# Side-chain swaps in a minibinder against LolB

The target was the outer-membrane lipoprotein LolB from Neisseriaceae.

Target sequence: MTRLKHITAAGTALLLAACAGTGTQMAADAWREDGSVPAFEAAGRMGVKENERGSYANFDWLRTAEVQLFEVKTPLGNSLGHLCEDGSGVQAVAADGRHYRADNAAELSRQLLGYDLPIAHIDRWANGLRVAGEPYQTLPDGRLQQLGWRIQRNLGDNGQVRMLLLERAGLSLRLVFDHIGLPENPPAVCPSP

Starting binder sequence: MRRRYVIYFEAENDDGSVELYPAILEIDEDDDDELELAFFFFDDYSDEQEEALFDAIDDFLRR

The predicted pose of the binder on its target:
């Protein structure tokens, strides 16, 4: 009689321990150095916040071994511009139709946006990878500090990225992923003008 | 034409409770039906609260 009550109490404690361990393990596995960015196609919503003011837009993002294309659109679906990288370099088209080219994405970000956004590395961070060979710190809550940014990555119920947040003093970029999957019919090179 | 709206959206606090939060939407729409949207919030919002704001913006634009 008495022993059955003690067994029930022990079973309850075991269940609590299992739940706590699951949450900790997810956070501990983030920010690997080794690995390549997988091919993906994603779409969602984004905010670029400067101080207290955010700009809201939609994005389409395609990444393969050959091409990376990131398009920003108004909430009504009109293009605000796009950036594309292939074997010949990095190019962008702004909302006004002007074309920009650069040897690297960091230079292009400064030319187009007026901010030094880390667009060259965001595909790694979105996939739980840190930039190889650069100093970094993992915070107690599982966020990454690297290259002057604090990076947070939240997974959805399906284990794929749901939210990516890049922050520094006075500036943040939030991506909310509404869809992510394998690319369908990806181009082999960036679109020609 | 630039217009400003106050909207309210439901979002979860860190402790699991649900509250209404305000935001200001600033919508700038030109003659070609081009739309630019800015948002302002009154405090630092959590991840869940900012995602809820994005959902509320989409709902507002669909109304």
């Amino acid at each position: 009689m008495t022993r059955l009550k003690h067994i029930t109490a022990a079973g309850t404690a075991l269940l609590l321990a299992a739940c706590a361990g699951t949450g900790t393990q997810m956070a501990a596995d983030a920010w690997r150095e080794d690995g390549s960015v997988p091919a993906f196609e994603a779409a969602g919503r984004m905010g670029v916040k400067e101080n207290e003011r955010g700009s809201y837009a939609n994005f389409d993002w395609l990444r393969t071994a050959e091409v990376q294309l990131f398009e920003v659109k108004t909430p009504l679906g009109n293009s605000l511009g796009h950036l594309c990288e292939d074997g010949s370099g990095v190019q962008a088209v702004a909302a006004d139709g002007r074309h920009y080219r650069a040897d690297n994405a960091a230079e292009l970000s400064r030319q187009l946006l007026g901010y030094d956004l880390p667009i060259a590395h965001i595909d790694r961070w979105a996939n739980g990878l840190r930039v190889a060979g650069e100093p970094y710190q993992t915070l107690p809550d599982g966020r990454l500090q690297q290259l002057g940014w604090r990076i947070q990555r939240n997974l959805g119920d399906n284990g794929q990225v749901r939210m990516l947040l890049l922050e520094r003093a006075g500036l943040s970029l939030r991506l909310v992923f509404d869809h992510i999957g394998l690319p369908e019919n990806p181009p082999a090179v960036c679109p020609s003008p | 034409m630039r217009r400003r709206y106050v909207i309210y959206f439901e979002a979860e606090n860190d402790d699991g409770s649900v509250e209404l939060y305000p935001a200001i939407l600033e919508i700038d729409e030109d003659d070609d039906d081009e739309l630019e949207l800015a948002f302002f919030f009154f405090d630092d919002y959590s991840d869940e609260q900012e995602e809820a704001l994005f959902d509320a913006i989409d709902d507002f634009l669909r109304r």

All structures and binding effects described here were computed, not measured.

## Candidate 1

The binder swaps Glu50→Gln and Phe54→Ser were a large predicted setback. On the binder's helix, Glu50 had formed salt bridges with target Lys49 and Arg174, while Phe54 had nestled among target Arg45, Met46, Tyr56, Arg174 and Val176. The candidate could not be placed reliably on LolB. Serine may have left the ring's site unfilled, although neither swap was tested alone.

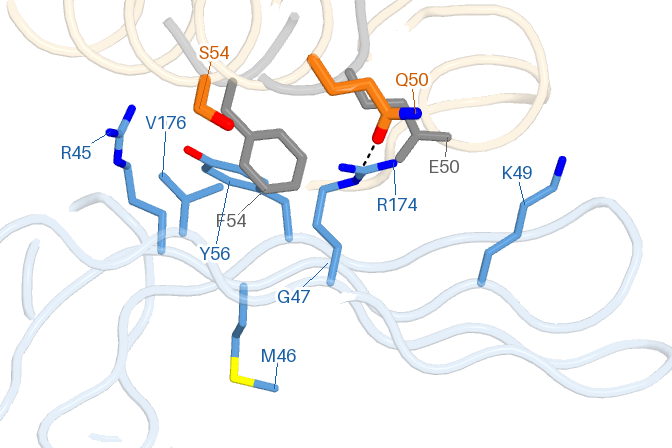
Phe54→Ser and Glu50→Gln near target Lys49, Tyr56 and Arg174, with old side chains gray, new ones orange and target residues blue. These views use one predicted model apiece and draw its polar contacts as dashes; the discussion ignores those that don't recur across predictions.

## Candidate 2

Glu34→Ala, Phe39→Asn and Phe54→His yielded a binder predicted to grip far less firmly than the starting design. Binder Glu34 had hydrogen-bonded to target Asn78, and binder Phe39 had lain against target Gly47 and the Gly54–Tyr56 strand. No dependable complex emerged, plausibly because two hydrophobic rings gave way to smaller, polar groups.

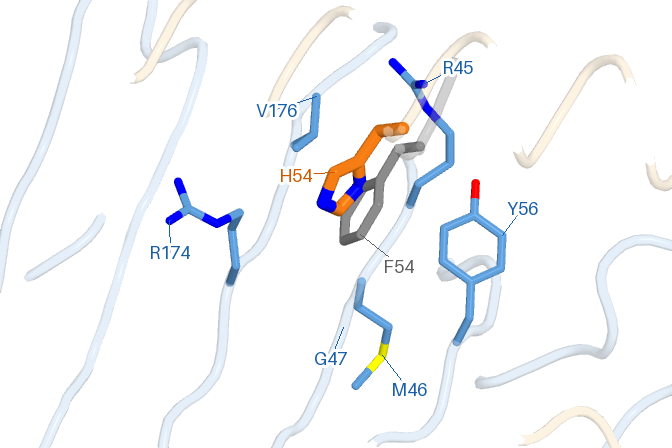
Phe54→His near target Met46, Tyr56 and Val176.

## Candidate 3

After Leu35→His, Phe39→Leu and Asp47→Tyr, the binder was expected to bind much more loosely than the starting design. His35 touched target Leu76 but no longer Pro75. Leu39 kept the backbone hydrogen bond to target Gly54 without the ring's packing. Tyr47 rested on target Asn154 and Met163 but lost aspartate's hydrogen bond to Gln152 and salt bridge with Arg174. Any of these losses could have contributed.

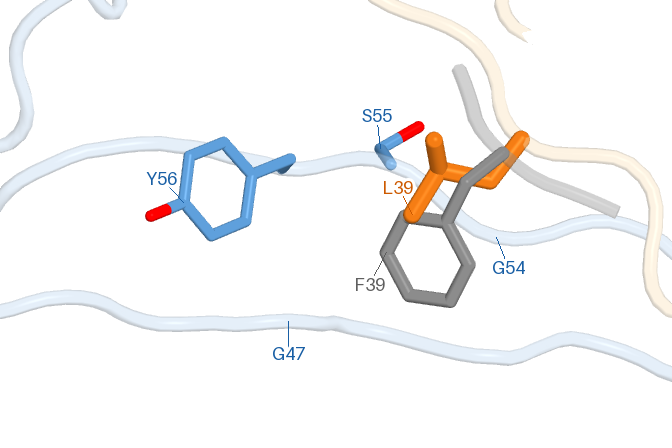
Phe39→Leu near target Gly47, Gly54 and Tyr56.

## Candidate 4

With Leu35→Val, Phe54→Val and Asp55→Leu, predicted affinity fell far below that of the starting design. Binder Leu35 had contacted target Pro75 and Leu76, and binder Asp55 had paired with target Arg45. The new binding geometry was uncertain, but valine has less reach than either residue it replaced, and leucine cannot form a salt bridge.

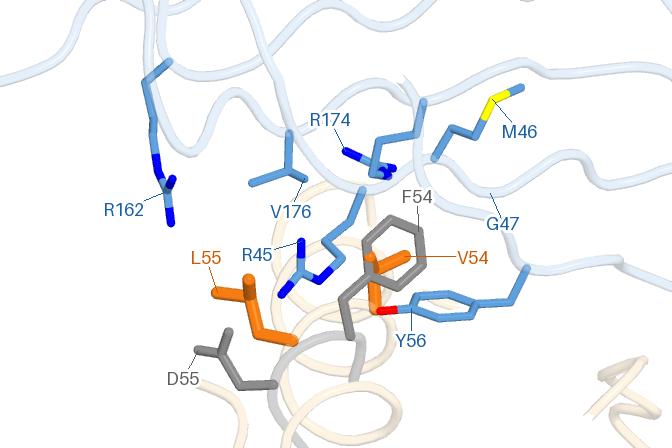
Phe54→Val and Asp55→Leu near target Arg45, Tyr56 and Val176.

## Candidate 5

Glu50→Ile and Phe54→Leu amounted to a large computed setback from the starting design, with no trustworthy bound structure. Leucine preserved hydrophobicity, suggesting that the site between target Tyr56 and Val176 also needed phenylalanine's size or flat shape. The simultaneous loss of the Glu50 charge left that inference open.

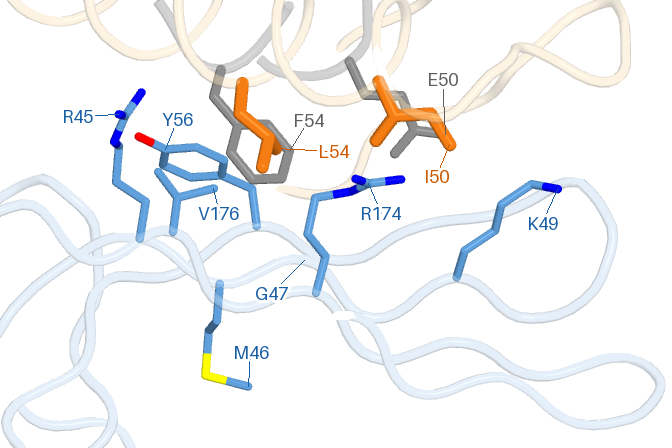
Phe54→Leu and Glu50→Ile near target Lys49, Tyr56 and Arg174.

## Candidate 6

Asp28→Asn, Phe41→Ile and Asp43→Pro produced a binder modelled to grip more firmly than the starting design, and it became the best design so far. Ile41 stayed against target Lys49 and added a backbone hydrogen bond with target Glu52. Pro43 only grazed those residues, and position 28 made no lasting contact before or after. Longer strand pairing and a proline-stiffened loop may have outweighed some packing lost elsewhere.

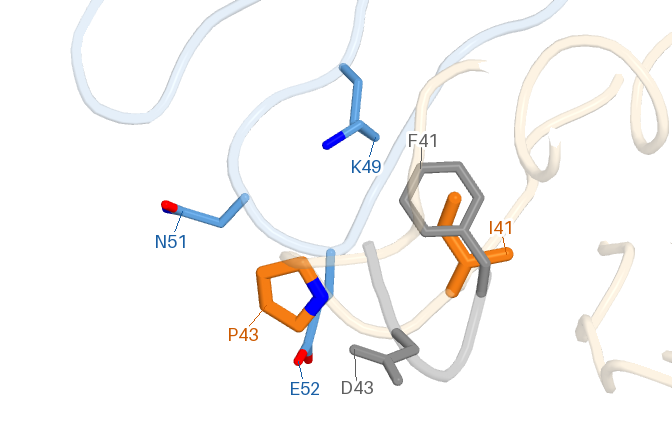
Phe41→Ile and Asp43→Pro near target Lys49, Asn51 and Glu52.

## Candidate 7

After Leu35→His and Glu50→Arg, predicted binding was far looser than in candidate 6. His35 again lacked the contact with target Pro75. Arg50 still leaned on target Arg174, but the glutamate's salt bridges were gone and a positive charge now sat near target Lys49, probably repelling it.

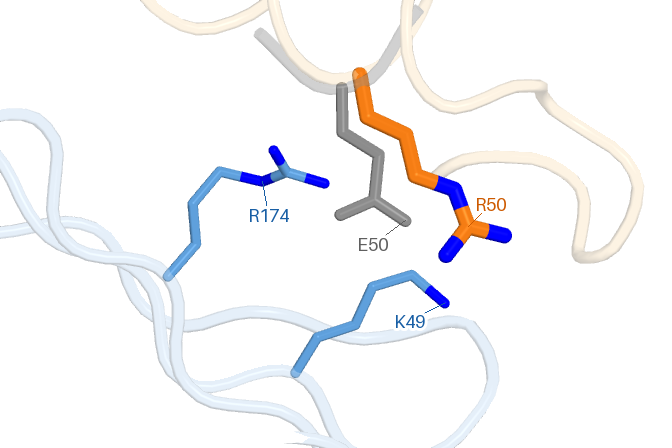
Glu50→Arg near target Lys49 and Arg174.

## Candidate 8

With Ala38→Tyr and Glu50→Met, predicted affinity improved over candidate 6, and both swaps were kept. Alanine had scarcely reached the target strand, whereas Tyr38 lay against its Arg53 and Ser55. Met50 gave up the salt bridges but retained packing against target Arg174. Binder Asp44 now paired with target Lys49, perhaps compensating, while binder Phe42 and Asp47 gained contacts with target Glu52 and Asn154, respectively.

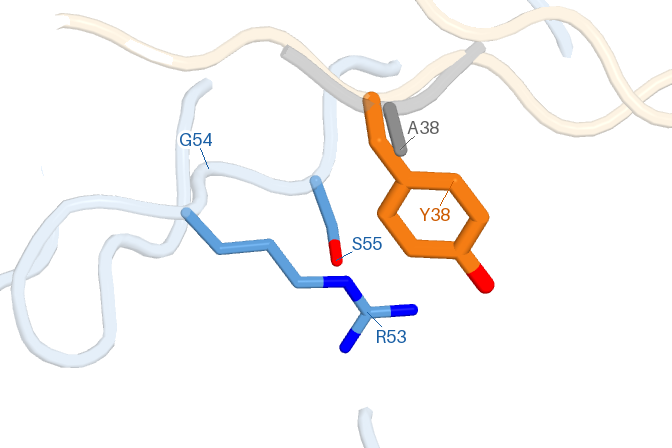
Ala38→Tyr near target Arg53, Gly54 and Ser55.

## Candidate 9

Leu35→Trp, Phe42→Thr, Phe54→Thr and Asp58→Tyr were a large predicted setback from candidate 8. Binder Asp58 had formed a salt bridge with target Arg45 and a hydrogen bond with Tyr56, both of which also contacted binder Phe54. No reliable arrangement was found; removing the acid and the ring together may have undermined this shared patch.

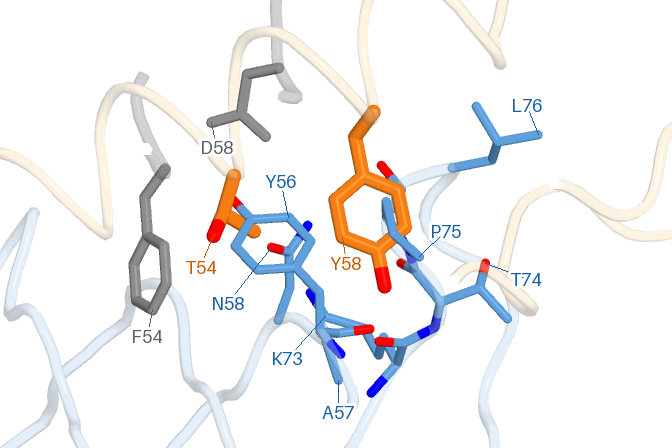
Phe54→Thr and Asp58→Tyr, laid onto the earlier design's pose, with target Tyr56, Thr74 and Pro75.

## Candidate 10

Ile7→Leu and Ser46→Asn gave a binder expected to grip about as firmly as candidate 8, which remained the best design so far. Consistent with this, neither the strand position 7 nor the loop position 46 steadily touched the target before or after.

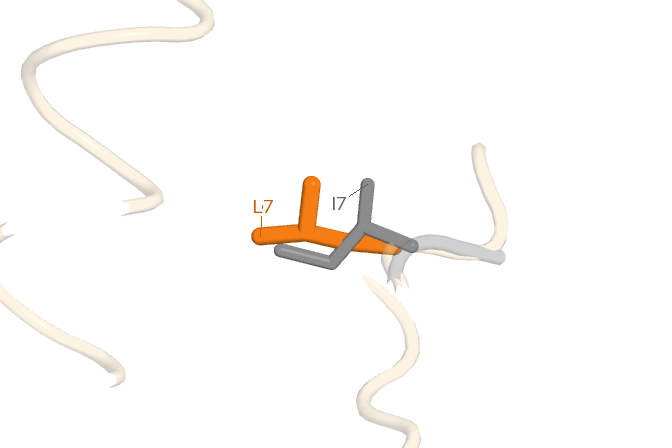
Ile7→Leu, with no target residue close enough to draw.

## Candidate 11

After Leu35→Gln and Asp47→Glu, modelled binding was much looser than in candidate 8. Gln35 lost contact with target Pro75. Glu47 kept the bonds to target Gln152 and Arg174 but lost the Asn154 hydrogen bond and Met163 packing, and binder Glu51 left target Val176. The longer acid may have fitted poorly, though the polar residue at 35 could equally have been responsible.

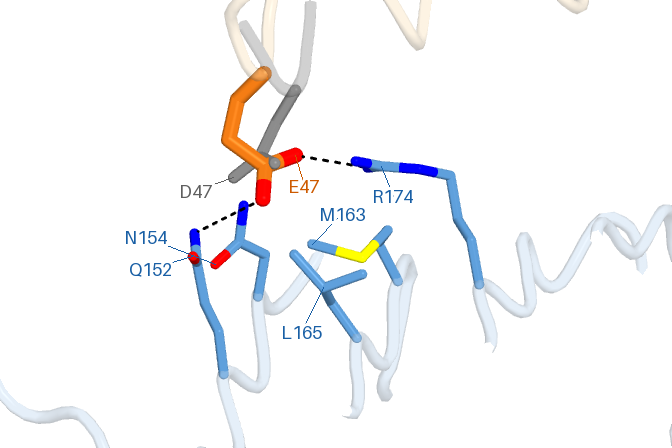
Asp47→Glu near target Gln152, Asn154, Met163 and Arg174.

## Candidate 12

With Glu12→Arg, Tyr38→Ala, Phe40→Tyr and Met50→Trp, computed affinity declined relative to candidate 8. Tyr40 added a hydrogen bond to target Arg53, Trp50 reached target Lys49, and Arg12 made no steady contact. The gains apparently failed to offset the loss of packing between position 38 and target Ser55, of binder Phe42's contact with target Glu52, and of binder Asp44's salt bridge with target Lys49.

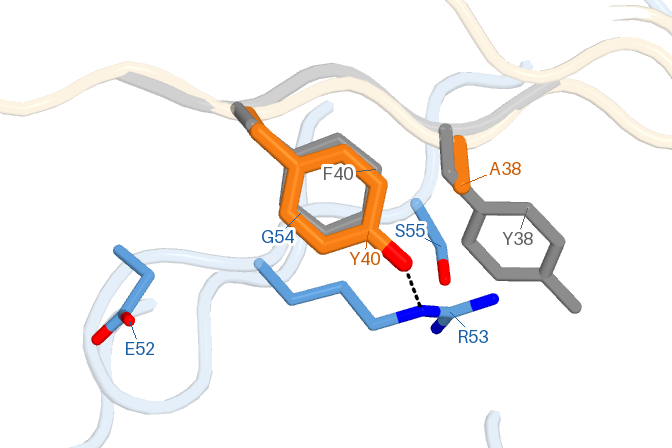
Tyr38→Ala and Phe40→Tyr near target Glu52, Arg53 and Ser55.

## Candidate 13

Asp31→Pro, Leu37→Lys, Phe39→Met and Phe42→Ser were a predicted improvement on candidate 8 and were carried forward. The binder shifted, so that backbone pairing with target Tyr56, Gly54 and Glu52 passed from binder positions 37, 39 and 41 to Tyr38, Phe40 and Ser42. Met39 lay along target Arg53–Ser55, Ser42 also hydrogen-bonded to target Lys49, and Pro31 and Lys37 had no stable partners. Target Arg53 gained a salt bridge with binder Glu26 but also came near binder Arg2 and Arg4. The new strand register may explain the gain, which could not be assigned to one swap.

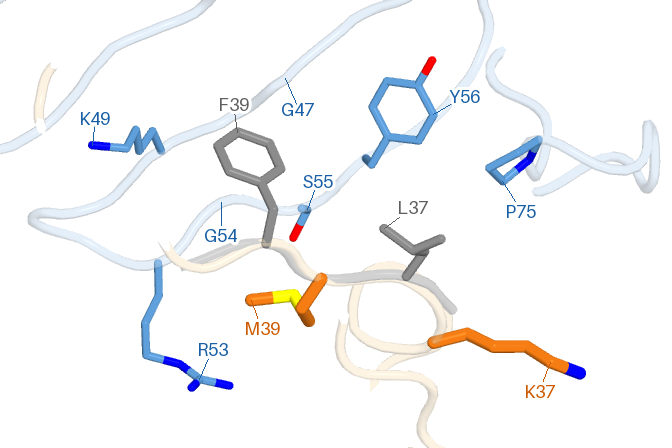
Phe39→Met and Leu37→Lys near target Arg53, Gly54, Ser55 and Tyr56.

## Candidate 14

Glu29→Thr, Met39→Phe and Tyr45→Phe yielded a predicted grip about as firm as that of candidate 13 and were not kept. Phe39 covered the same target Arg53–Ser55 stretch as methionine, suggesting that either hydrophobic side chain served. Position 45 still only brushed target Arg174, and position 29 remained without a steady contact.

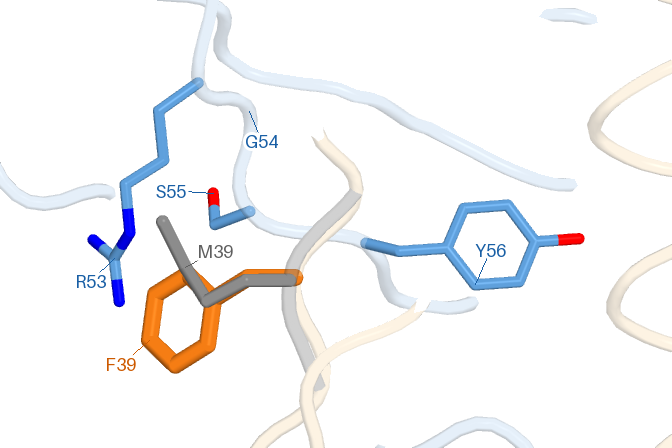
Met39→Phe near target Arg53, Gly54 and Ser55.

## Candidate 15

After Pro43→Gly, Glu51→Asn, Asp55→Asn and Ile57→Lys, the binder was predicted to bind far more loosely than candidate 13. The two acids had paired with target Arg162 and Arg45, respectively, and Ile57 had rested against target Tyr56. The complex could not be modelled with confidence. Lost charge pairing, poorer packing and a more flexible loop were all possible causes.

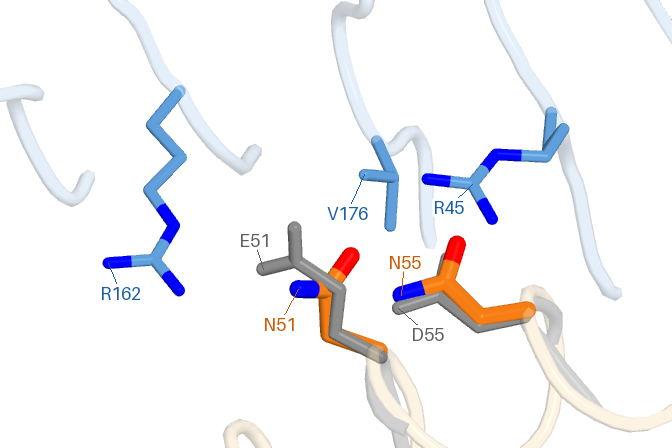
Glu51→Asn and Asp55→Asn, laid onto the earlier design's pose, with target Arg45, Arg162 and Val176.

## Final design and interface preferences

Candidate 13 was the best overall, with a confidently modelled interface and far better predicted binding than the starting design. It carried Asp28→Asn, Asp31→Pro, Leu37→Lys, Ala38→Tyr, Phe39→Met, Phe41→Ile, Phe42→Ser, Asp43→Pro and Glu50→Met.

Final binder sequence: MRRRYVIYFEAENDDGSVELYPAILEINEDPDDELEKYMFISPDYSDEQMEALFDAIDDFLRR

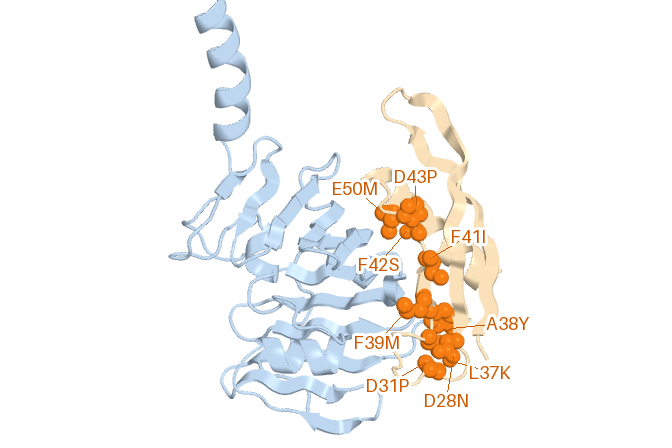
The final complex, with the target pale blue, the binder pale orange and side chains that differ from the start as orange spheres.

The predictions favored a binder strand paired with target Glu52–Tyr56, bearing aromatic residues at 38 and 40, methionine or phenylalanine at 39, and isoleucine at 41. Ser42, Pro43 and Asp44 then engaged target Lys49. On the binder's helix, they favored Phe54 in the site around target Tyr56, hydrophobic Ile57 nearby, and acids at 47, 51, 55 and 58 facing target arginines. Position 50 accepted methionine in place of an acid.

Because swaps always came in groups, these preferences remain inferences. The most consistent warning was against replacing binder Phe54, since every candidate lacking it fared far worse. The predictions also argued for keeping binder Leu35 and Asp47, and against neutralizing the helix acids at 51, 55 and 58 or placing a positive charge at 50, beside target Lys49.